# Mutating a nanobody against a Chloroflexota thioesterase-like protein

The target was a fluoroacetyl-CoA-specific thioesterase-like domain-containing protein from Chloroflexota.

Target sequence: MLAKEFKIGELYSTTFTVTNDMTINRSGRQNAEVLSTPSLLNLMEMCTIEASDQYLNDEYTTVGYAVDKMRHLAPTLPGGTVKISATLTNVDNNKLTYSIEATEEGKNIGFAIHKRAIIPK

Starting nanobody, numbered sequentially along the chain: EVQLVESGGGLVQPGGSLTLSCAASGSTSGILTLAWYRQAPGKKRELVAGIVSFGITFYMDSVKGRFTISRDNAKNSVYLQMNSLRAEDTAVYYCAALSVRNVDDPYWGQGTLVTVSS

Here is the predicted structure of the unmutated complex.
């Protein structure tokens, strides 16, 4: 199962540039596109997939099964750079818990807790 | 650049309590997690407890229920309340500030010695 030992407290980070397909414009006004909350959550999940894969051999993968306490605290425009940082906060058998923080230029734009389960491919 | 200053170490009896403090200063905006590590003689430095920027805590198994980490963002400080101390908790305790830039090279304090002995 493991390619390396789990490290509680290990931080993994990924940077994303917001593209128009990640945005929503509910008002219809010009230049009112902002990163959607579902797209921010997708970026958070993508970061945790990469973070968890580093512990696994080629026969195993993960599936997400819970998102807790998700908050989207500030808007991000197309072209904005979002940093997603995931900390492994718990391991319980085949279940991994990540605490995730999203920032733009050092400013907090969101957070979540995400749980993934290790499964055979 | 981040500077970390620990305090509160000392000699304590088994079953006793001690509070460690760590003050962070400098360029703290890039810090996501504040943590306590410890190193006993002849052993590798090990994680004790950590707290992420939005308040979720995590602990090594042997200290769960005995130690509590907390964070005061107004003072840029992190604390470790250590209760029910045991001889195996004897170590130099280090404050660490983890950032995405330096995942394998955190900022470290100077360390504070905790000795648990009769």
């Amino acid at each position: 199962m493991l390619a390396k030992e789990f490290k509680i407290g290990e931080l993994y980070s990924t940077t994303f540039t917001v593209t128009n397909d990640m945005t929503i414009n509910r008002s219809g006004r010009q230049n009112a596109e902002v990163l959607s909350t579902p797209s921010l959550l997708n970026l958070m999940e993508m970061c945790t997939i990469e973070a968890s894969d580093q512990y696994l051999n080629d026969e195993y993968t993960t599936v997400g099964y819970a998102v807790d306490k998700m908050r989207h605290l500030a808007p991000t425009l197309p072209g904005g750079t979002v940093k997603i940082s995931a900390t492994l906060t718990n391991v319980d058998n085949n279940k991994l818990t990540y605490s995730i923080e999203a920032t733009e230029e050092g400013k907090n734009i969101g957070f979540a807790i995400h749980k993934r389960a290790i499964i055979p491919k | 650049e981040v500077q970390l200053v620990e305090s509160g170490g000392g000699l304590v009896q088994p079953g006793g309590s001690l509070t460690l403090s760590c003050a962070a200063s400098g360029s703290t905006s890039g810090i996501l997690t504040l943590a306590w590590y410890r190193q006993a003689p002849g052993k590798k430095r090990e994680l004790v407890a950590g707290i992420v920027s939005f308040g979720i805590t995590f602990y090594m198994d042997s200290v769960k229920g005995r130690f509590t980490i907390s964070r005061d963002n107004a003072k840029n400080s992190v604390y470790l309340q250590m209760n029910s101390l045991r001889a195996e908790d004897t170590a130099v305790y280090y404050c660490a500030a983890l950032s995405v830039r330096n995942v394998d090279d955190p900022y470290w304090g100077q360390g504070t010695l905790v000795t648990v002995s009769s």

All structures and binding outcomes here were computed, and none was measured.

## Round 1: Ile56Thr

Once Ile56Thr was introduced, the predicted interaction with the target weakened, and the starting design remained the parent sequence. In the binder's CDR2, Ile56 had rested against target Ile113. The mutant could not be placed reliably, but a smaller, more polar threonine plausibly made a poorer partner for that hydrophobic side chain.

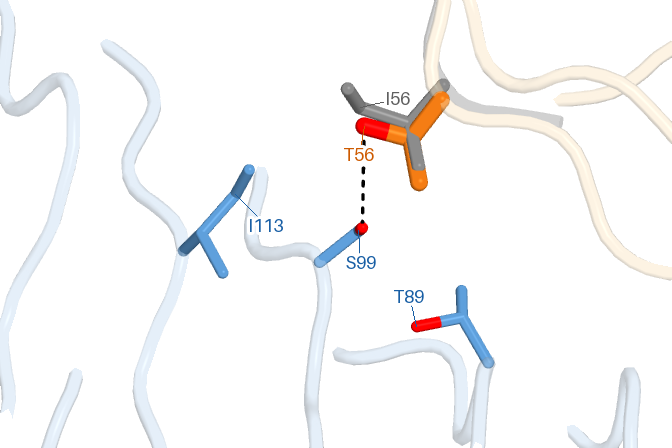
Ile56Thr, with the old side chain in gray, the new one in orange, and target Thr89, Ser99 and Ile113 in blue. The close-ups each come from a single predicted structure, whose polar contacts are dashed; the text goes by what most predictions agree on, which may be fewer bonds.

## Round 2: Val52Thr

The Val52Thr form was predicted to perform on a par with the parent sequence and was not kept. Val52 in CDR2 had leaned on target Ser99, whereas threonine only grazed target Thr87, Ser99 and Glu101. Its similar size and branching may explain the tolerance.

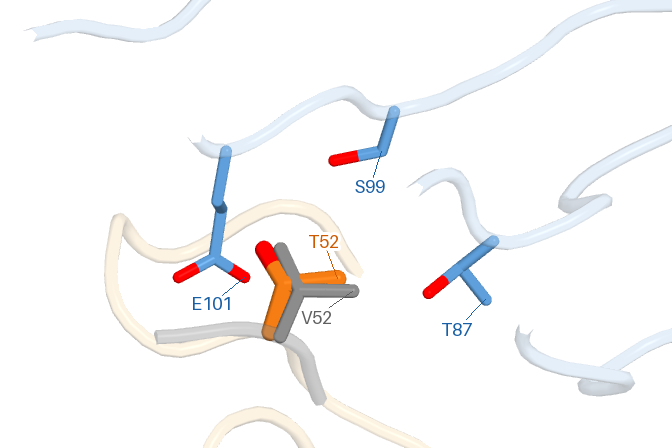
Val52Thr beside target Thr87, Ser99 and Glu101.

## Round 3: Thr33Gln

Thr33Gln helped predicted binding and entered the parent sequence. Thr33 in CDR1 had scarcely reached target Thr87. Glutamine hydrogen-bonded to that residue and to the backbone of target Gly9, suggesting that its extra length bridged a gap. Binder Ser53 also gained a backbone hydrogen bond to target Glu101.

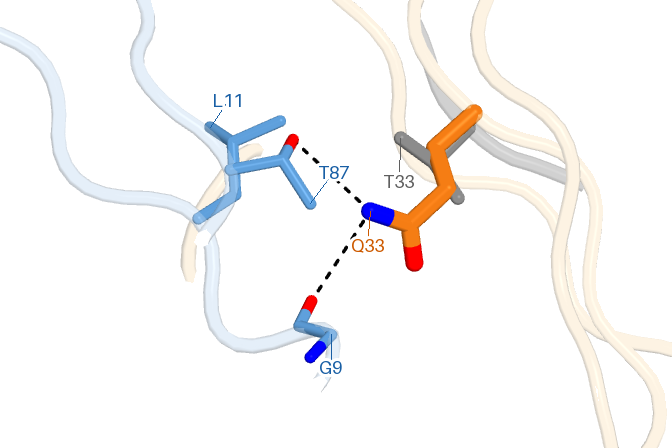
Thr33Gln with target Gly9, Leu11 and Thr87.

## Round 4: Phe54Gly

The Phe54Gly variant was expected to bind far less strongly and was discarded. The CDR2 phenylalanine had covered target Ser99, Ile100, Glu101 and Phe111. No dependable pose emerged with glycine, which presumably left these strand residues uncovered and may also have loosened the loop.

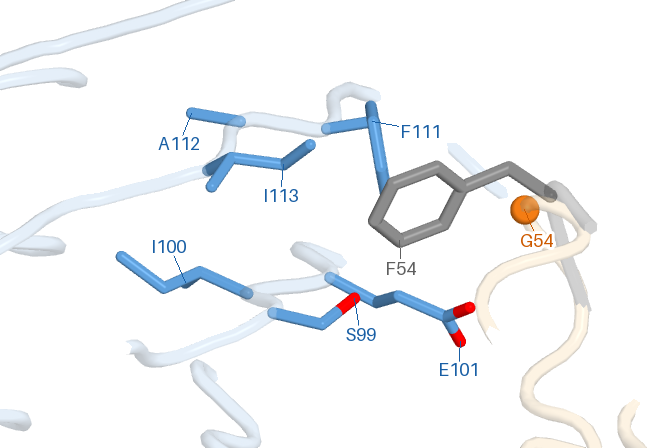
Phe54Gly near target Ser99, Ile100, Glu101 and Phe111.

## Round 5: Phe58Trp

For Phe58Trp, computed binding was much lower, so phenylalanine stayed. This CDR2 residue had nestled against target Ile8, Gly9, Thr87 and Thr89. The larger indole may not have fitted there, although the mutant's placement was too uncertain to show a clash.

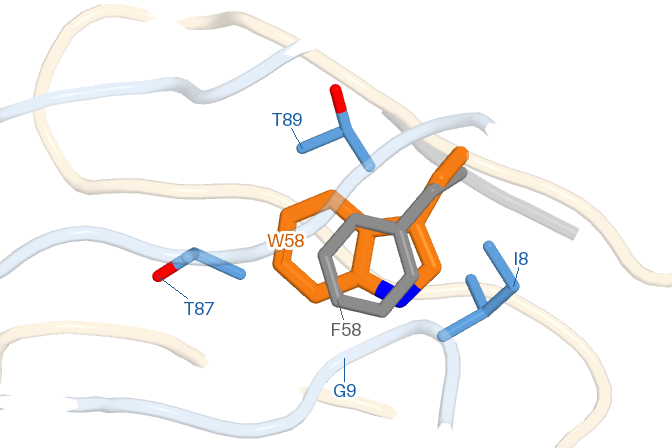
Phe58Trp among target Ile8, Gly9, Thr87 and Thr89.

## Round 6: Phe54Asn

Introduced into the parent sequence, Phe54Asn produced a large loss in predicted binding and was rejected. The complex could not be modelled with confidence. A small polar amide probably could not replace the ring's broad contact with target Phe111 and the neighboring strand.

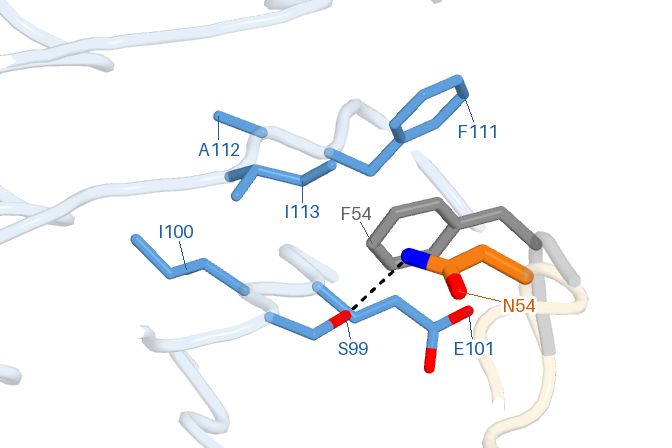
Phe54Asn near target Ser99, Ile100, Glu101 and Phe111.

## Round 7: Leu32Asn

With Leu32Asn in place, the modelled interaction weakened, and leucine was retained. Leu32 in CDR1 had lain against target Leu11 and Glu101. Asparagine kept the Leu11 contact and hydrogen-bonded to target Ser85 and Glu101. Meanwhile, binder Val100 lost its backbone hydrogen bond to target Lys83 and settled against target Leu11 and Ser13. The new bonds may not have repaid that loss and the cost of stripping water from an amide.

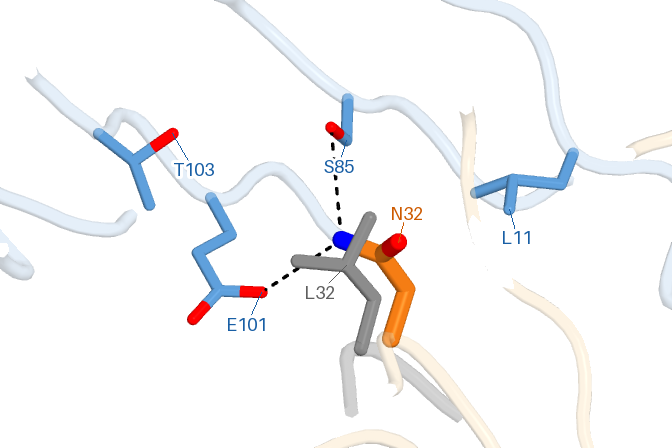
Leu32Asn with target Leu11, Ser85, Glu101 and Thr103.

## Round 8: Leu98Lys

The Leu98Lys form performed better than the parent sequence in the predictions and was carried forward alongside Thr33Gln. Leu98 in CDR3 had contacted target Leu11. Lysine preserved that contact and added a hydrogen bond to the backbone of target Gly9, although binder Ser53 lost its backbone bond to target Glu101. A hydrocarbon stem ending in a donor group seemed to suit this spot.

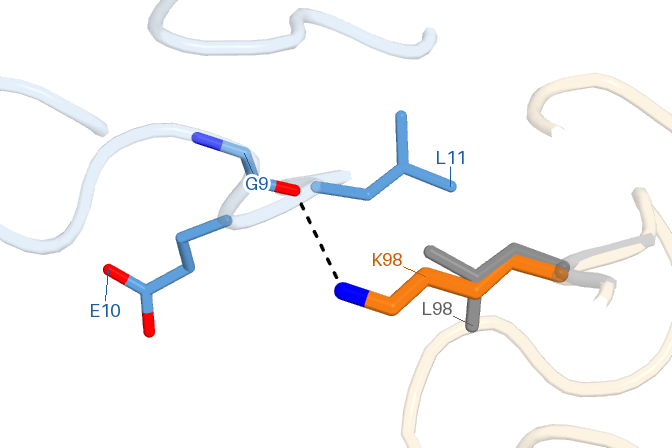
Leu98Lys beside target Gly9, Glu10 and Leu11.

## Round 9: Leu32Tyr

Leu32Tyr severely hindered predicted binding and was dropped. Leucine had fitted against target Leu11 and Glu101, but the tyrosine mutant had no trustworthy pose. Its rigid ring was perhaps too bulky for that space.

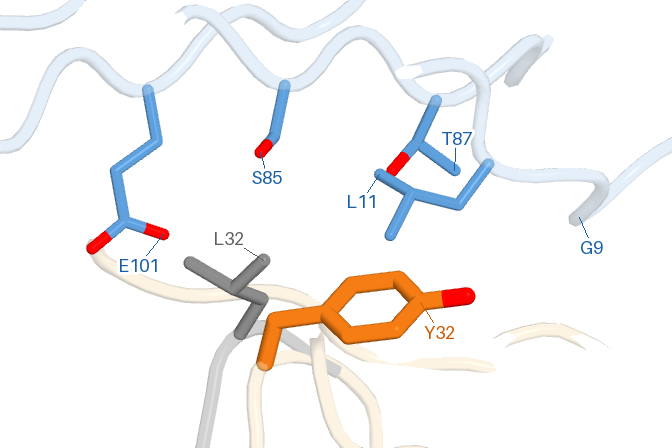
Leu32Tyr among target Leu11, Ser85, Thr87 and Glu101.

## Round 10: Phe54Asn

The Phe54Asn variant, now built on the parent sequence containing Lys98, was again predicted to bind less strongly and was set aside. The drop was less severe than in round 6. Asparagine touched target Phe111 and hydrogen-bonded to target Ser99, but lacked the ring's packing against target Glu101. Binder Leu32 and Val52 lost their packing against target Glu101 and Ser99, respectively, and binder Gln33 lost its bond to target Thr87. The ring thus appeared to help seat its neighbors.

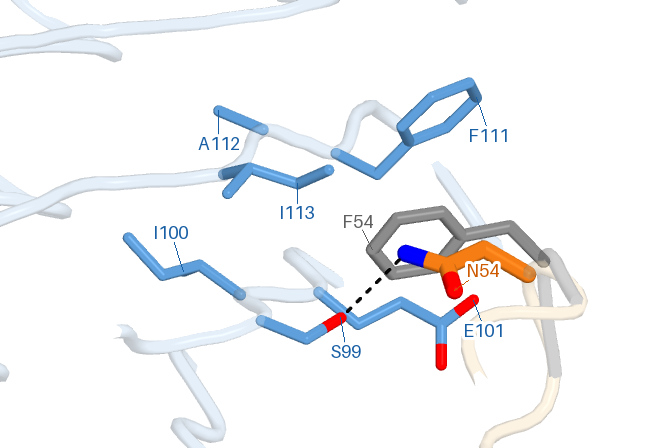
Phe54Asn with target Ser99, Glu101, Phe111 and Ile113.

## Round 11: Val52Asn

For Val52Asn, predicted binding was lower, and the parent sequence stood. Valine had sat against target Thr87 and Ser99, while asparagine hydrogen-bonded to Ser99 and contacted target Glu101. Binder Phe54 exchanged target Ser99 for Leu73 and Asn108, and binder Ile56 picked up the Ser99 contact. This rearrangement may have cost more than the hydrogen bond returned.

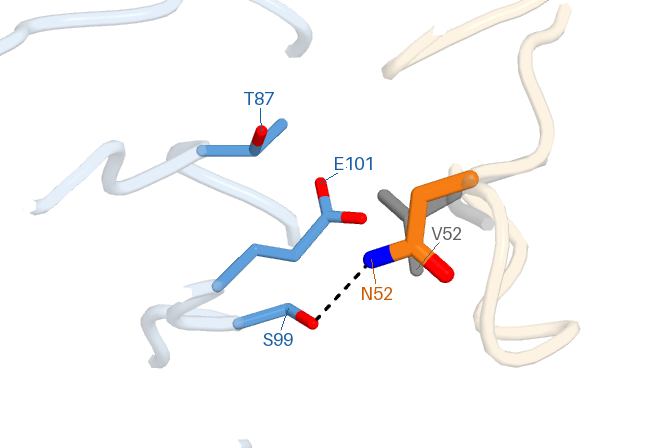
Val52Asn beside target Thr87, Ser99 and Glu101.

## Round 12: Ser29Arg

Introduced into the parent sequence, Ser29Arg produced no net change in computed binding and was not adopted. Neither residue at this CDR1 position made a persistent contact with the target, which probably explained why added length and charge mattered little.

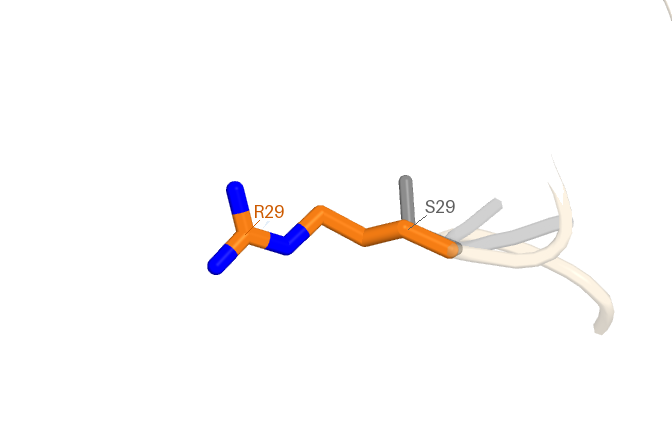
Ser29Arg, with no target residue near enough to be drawn.

## Round 13: Phe54Ser

Once Phe54Ser was introduced, the predicted interaction weakened, so Phe54 remained. Serine hydrogen-bonded to target Glu101 and still met target Phe111, but gave up the contact with target Ser99. As in round 10, binder Gln33 lost its bond to target Thr87 and binder Val52 its packing against Ser99. A polar contact again seemed a poor substitute for the ring.

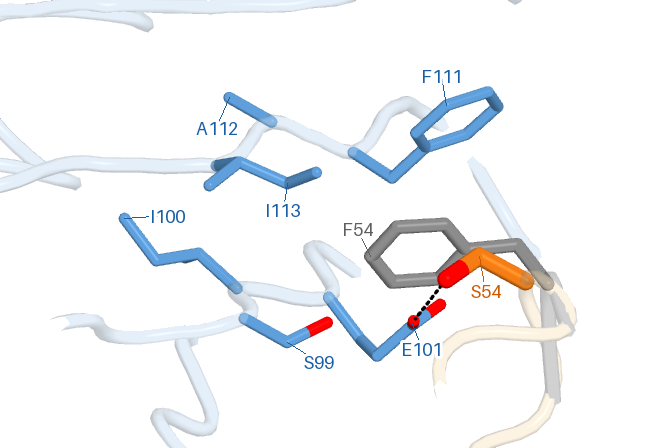
Phe54Ser near target Ser99, Glu101 and Phe111.

## Round 14: Ser53Thr

The Ser53Thr form was predicted to perform worse than the parent sequence and was discarded. Ser53 in CDR2 had hydrogen-bonded to target Glu101. Threonine kept that bond and added a backbone bond to the same residue, so the contacts did not explain the decline.

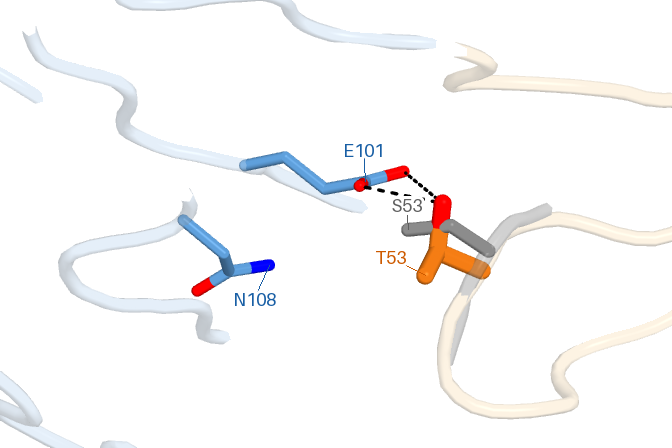
Ser53Thr with target Glu101 and Asn108.

## Round 15: Gln33His

Gln33His was binding-neutral in the predictions, and glutamine stayed. Histidine gave up the hydrogen bonds to target Gly9 and Thr87, only brushing those residues and target Leu11. In possible compensation, binder Leu32 gained contact with target Ser85, and binder Ser53 recovered its backbone bond to target Glu101.

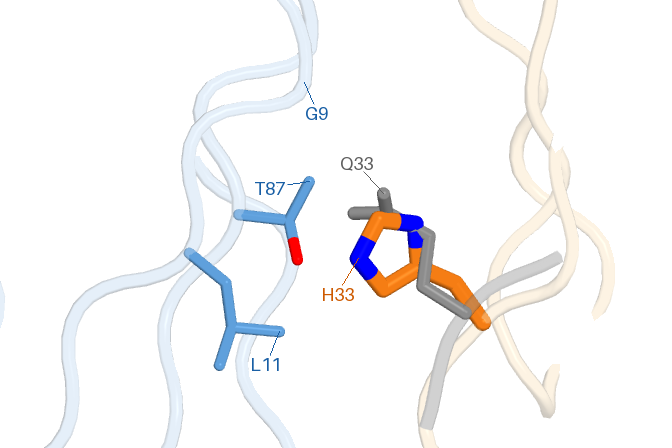
Gln33His beside target Gly9, Leu11 and Thr87.

## Round 16: Val52Leu

The Val52Leu variant was expected to bind less strongly and was not kept. Leucine retained valine's contact with target Thr87 but not with Ser99. Binder Phe54 again traded target Ser99 for Leu73 and Asn108, and binder Gln33 lost its bond to target Thr87. The longer side chain probably crowded its neighbors.

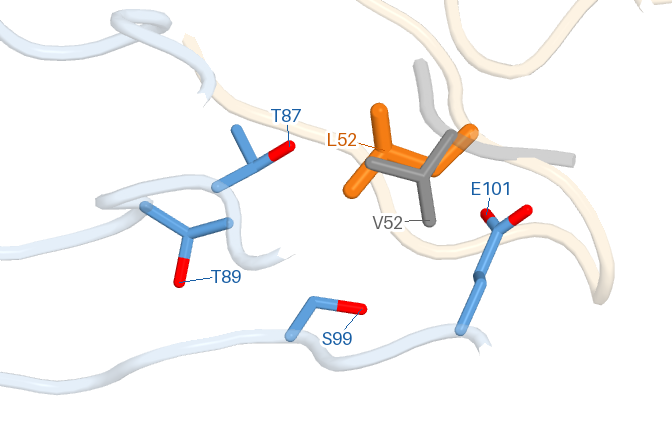
Val52Leu among target Thr87, Thr89, Ser99 and Glu101.

## Final design

The best design was Thr33Gln+Leu98Lys. Its predicted binding was far better than that of the starting nanobody, and its interface was modelled with moderate confidence.

Final sequence: EVQLVESGGGLVQPGGSLTLSCAASGSTSGILQLAWYRQAPGKKRELVAGIVSFGITFYMDSVKGRFTISRDNAKNSVYLQMNSLRAEDTAVYYCAAKSVRNVDDPYWGQGTLVTVSS

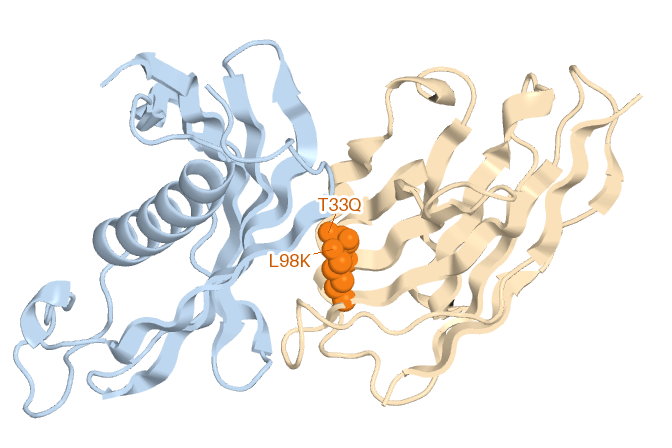
The final complex, with the target in pale blue, the binder in pale orange, and the Thr33Gln+Leu98Lys side chains as orange spheres.

## What the predictions favored

On this mostly β-strand surface, the predictions favored closely fitted nonpolar side chains. Binder Phe54 covered target Ser99, Glu101 and Phe111, and binder Phe58 covered target Ile8, Gly9, Thr87 and Thr89. Aliphatic Leu32 and Ile56 met target Leu11 and Ile113, respectively, while position 52 suited a small, β-branched valine or threonine. Binder Leu47, Val100 and Val103 also made contacts but were never varied.

Polar groups helped where they reached a partner without sacrificing packing. The long side chains of binder Gln33 and Lys98 both reached the backbone of target Gly9, although histidine served about equally at position 33. At binder position 53, serine was preferred to threonine opposite target Glu101.

The predictions disfavored extra bulk at binder positions 32, 52 and 58, removal of the ring at 54, and threonine at 56. They also disfavored trading nonpolar packing for short polar side chains' hydrogen bonds at positions 32, 52 and 54, where new bonds formed and computed binding still fell.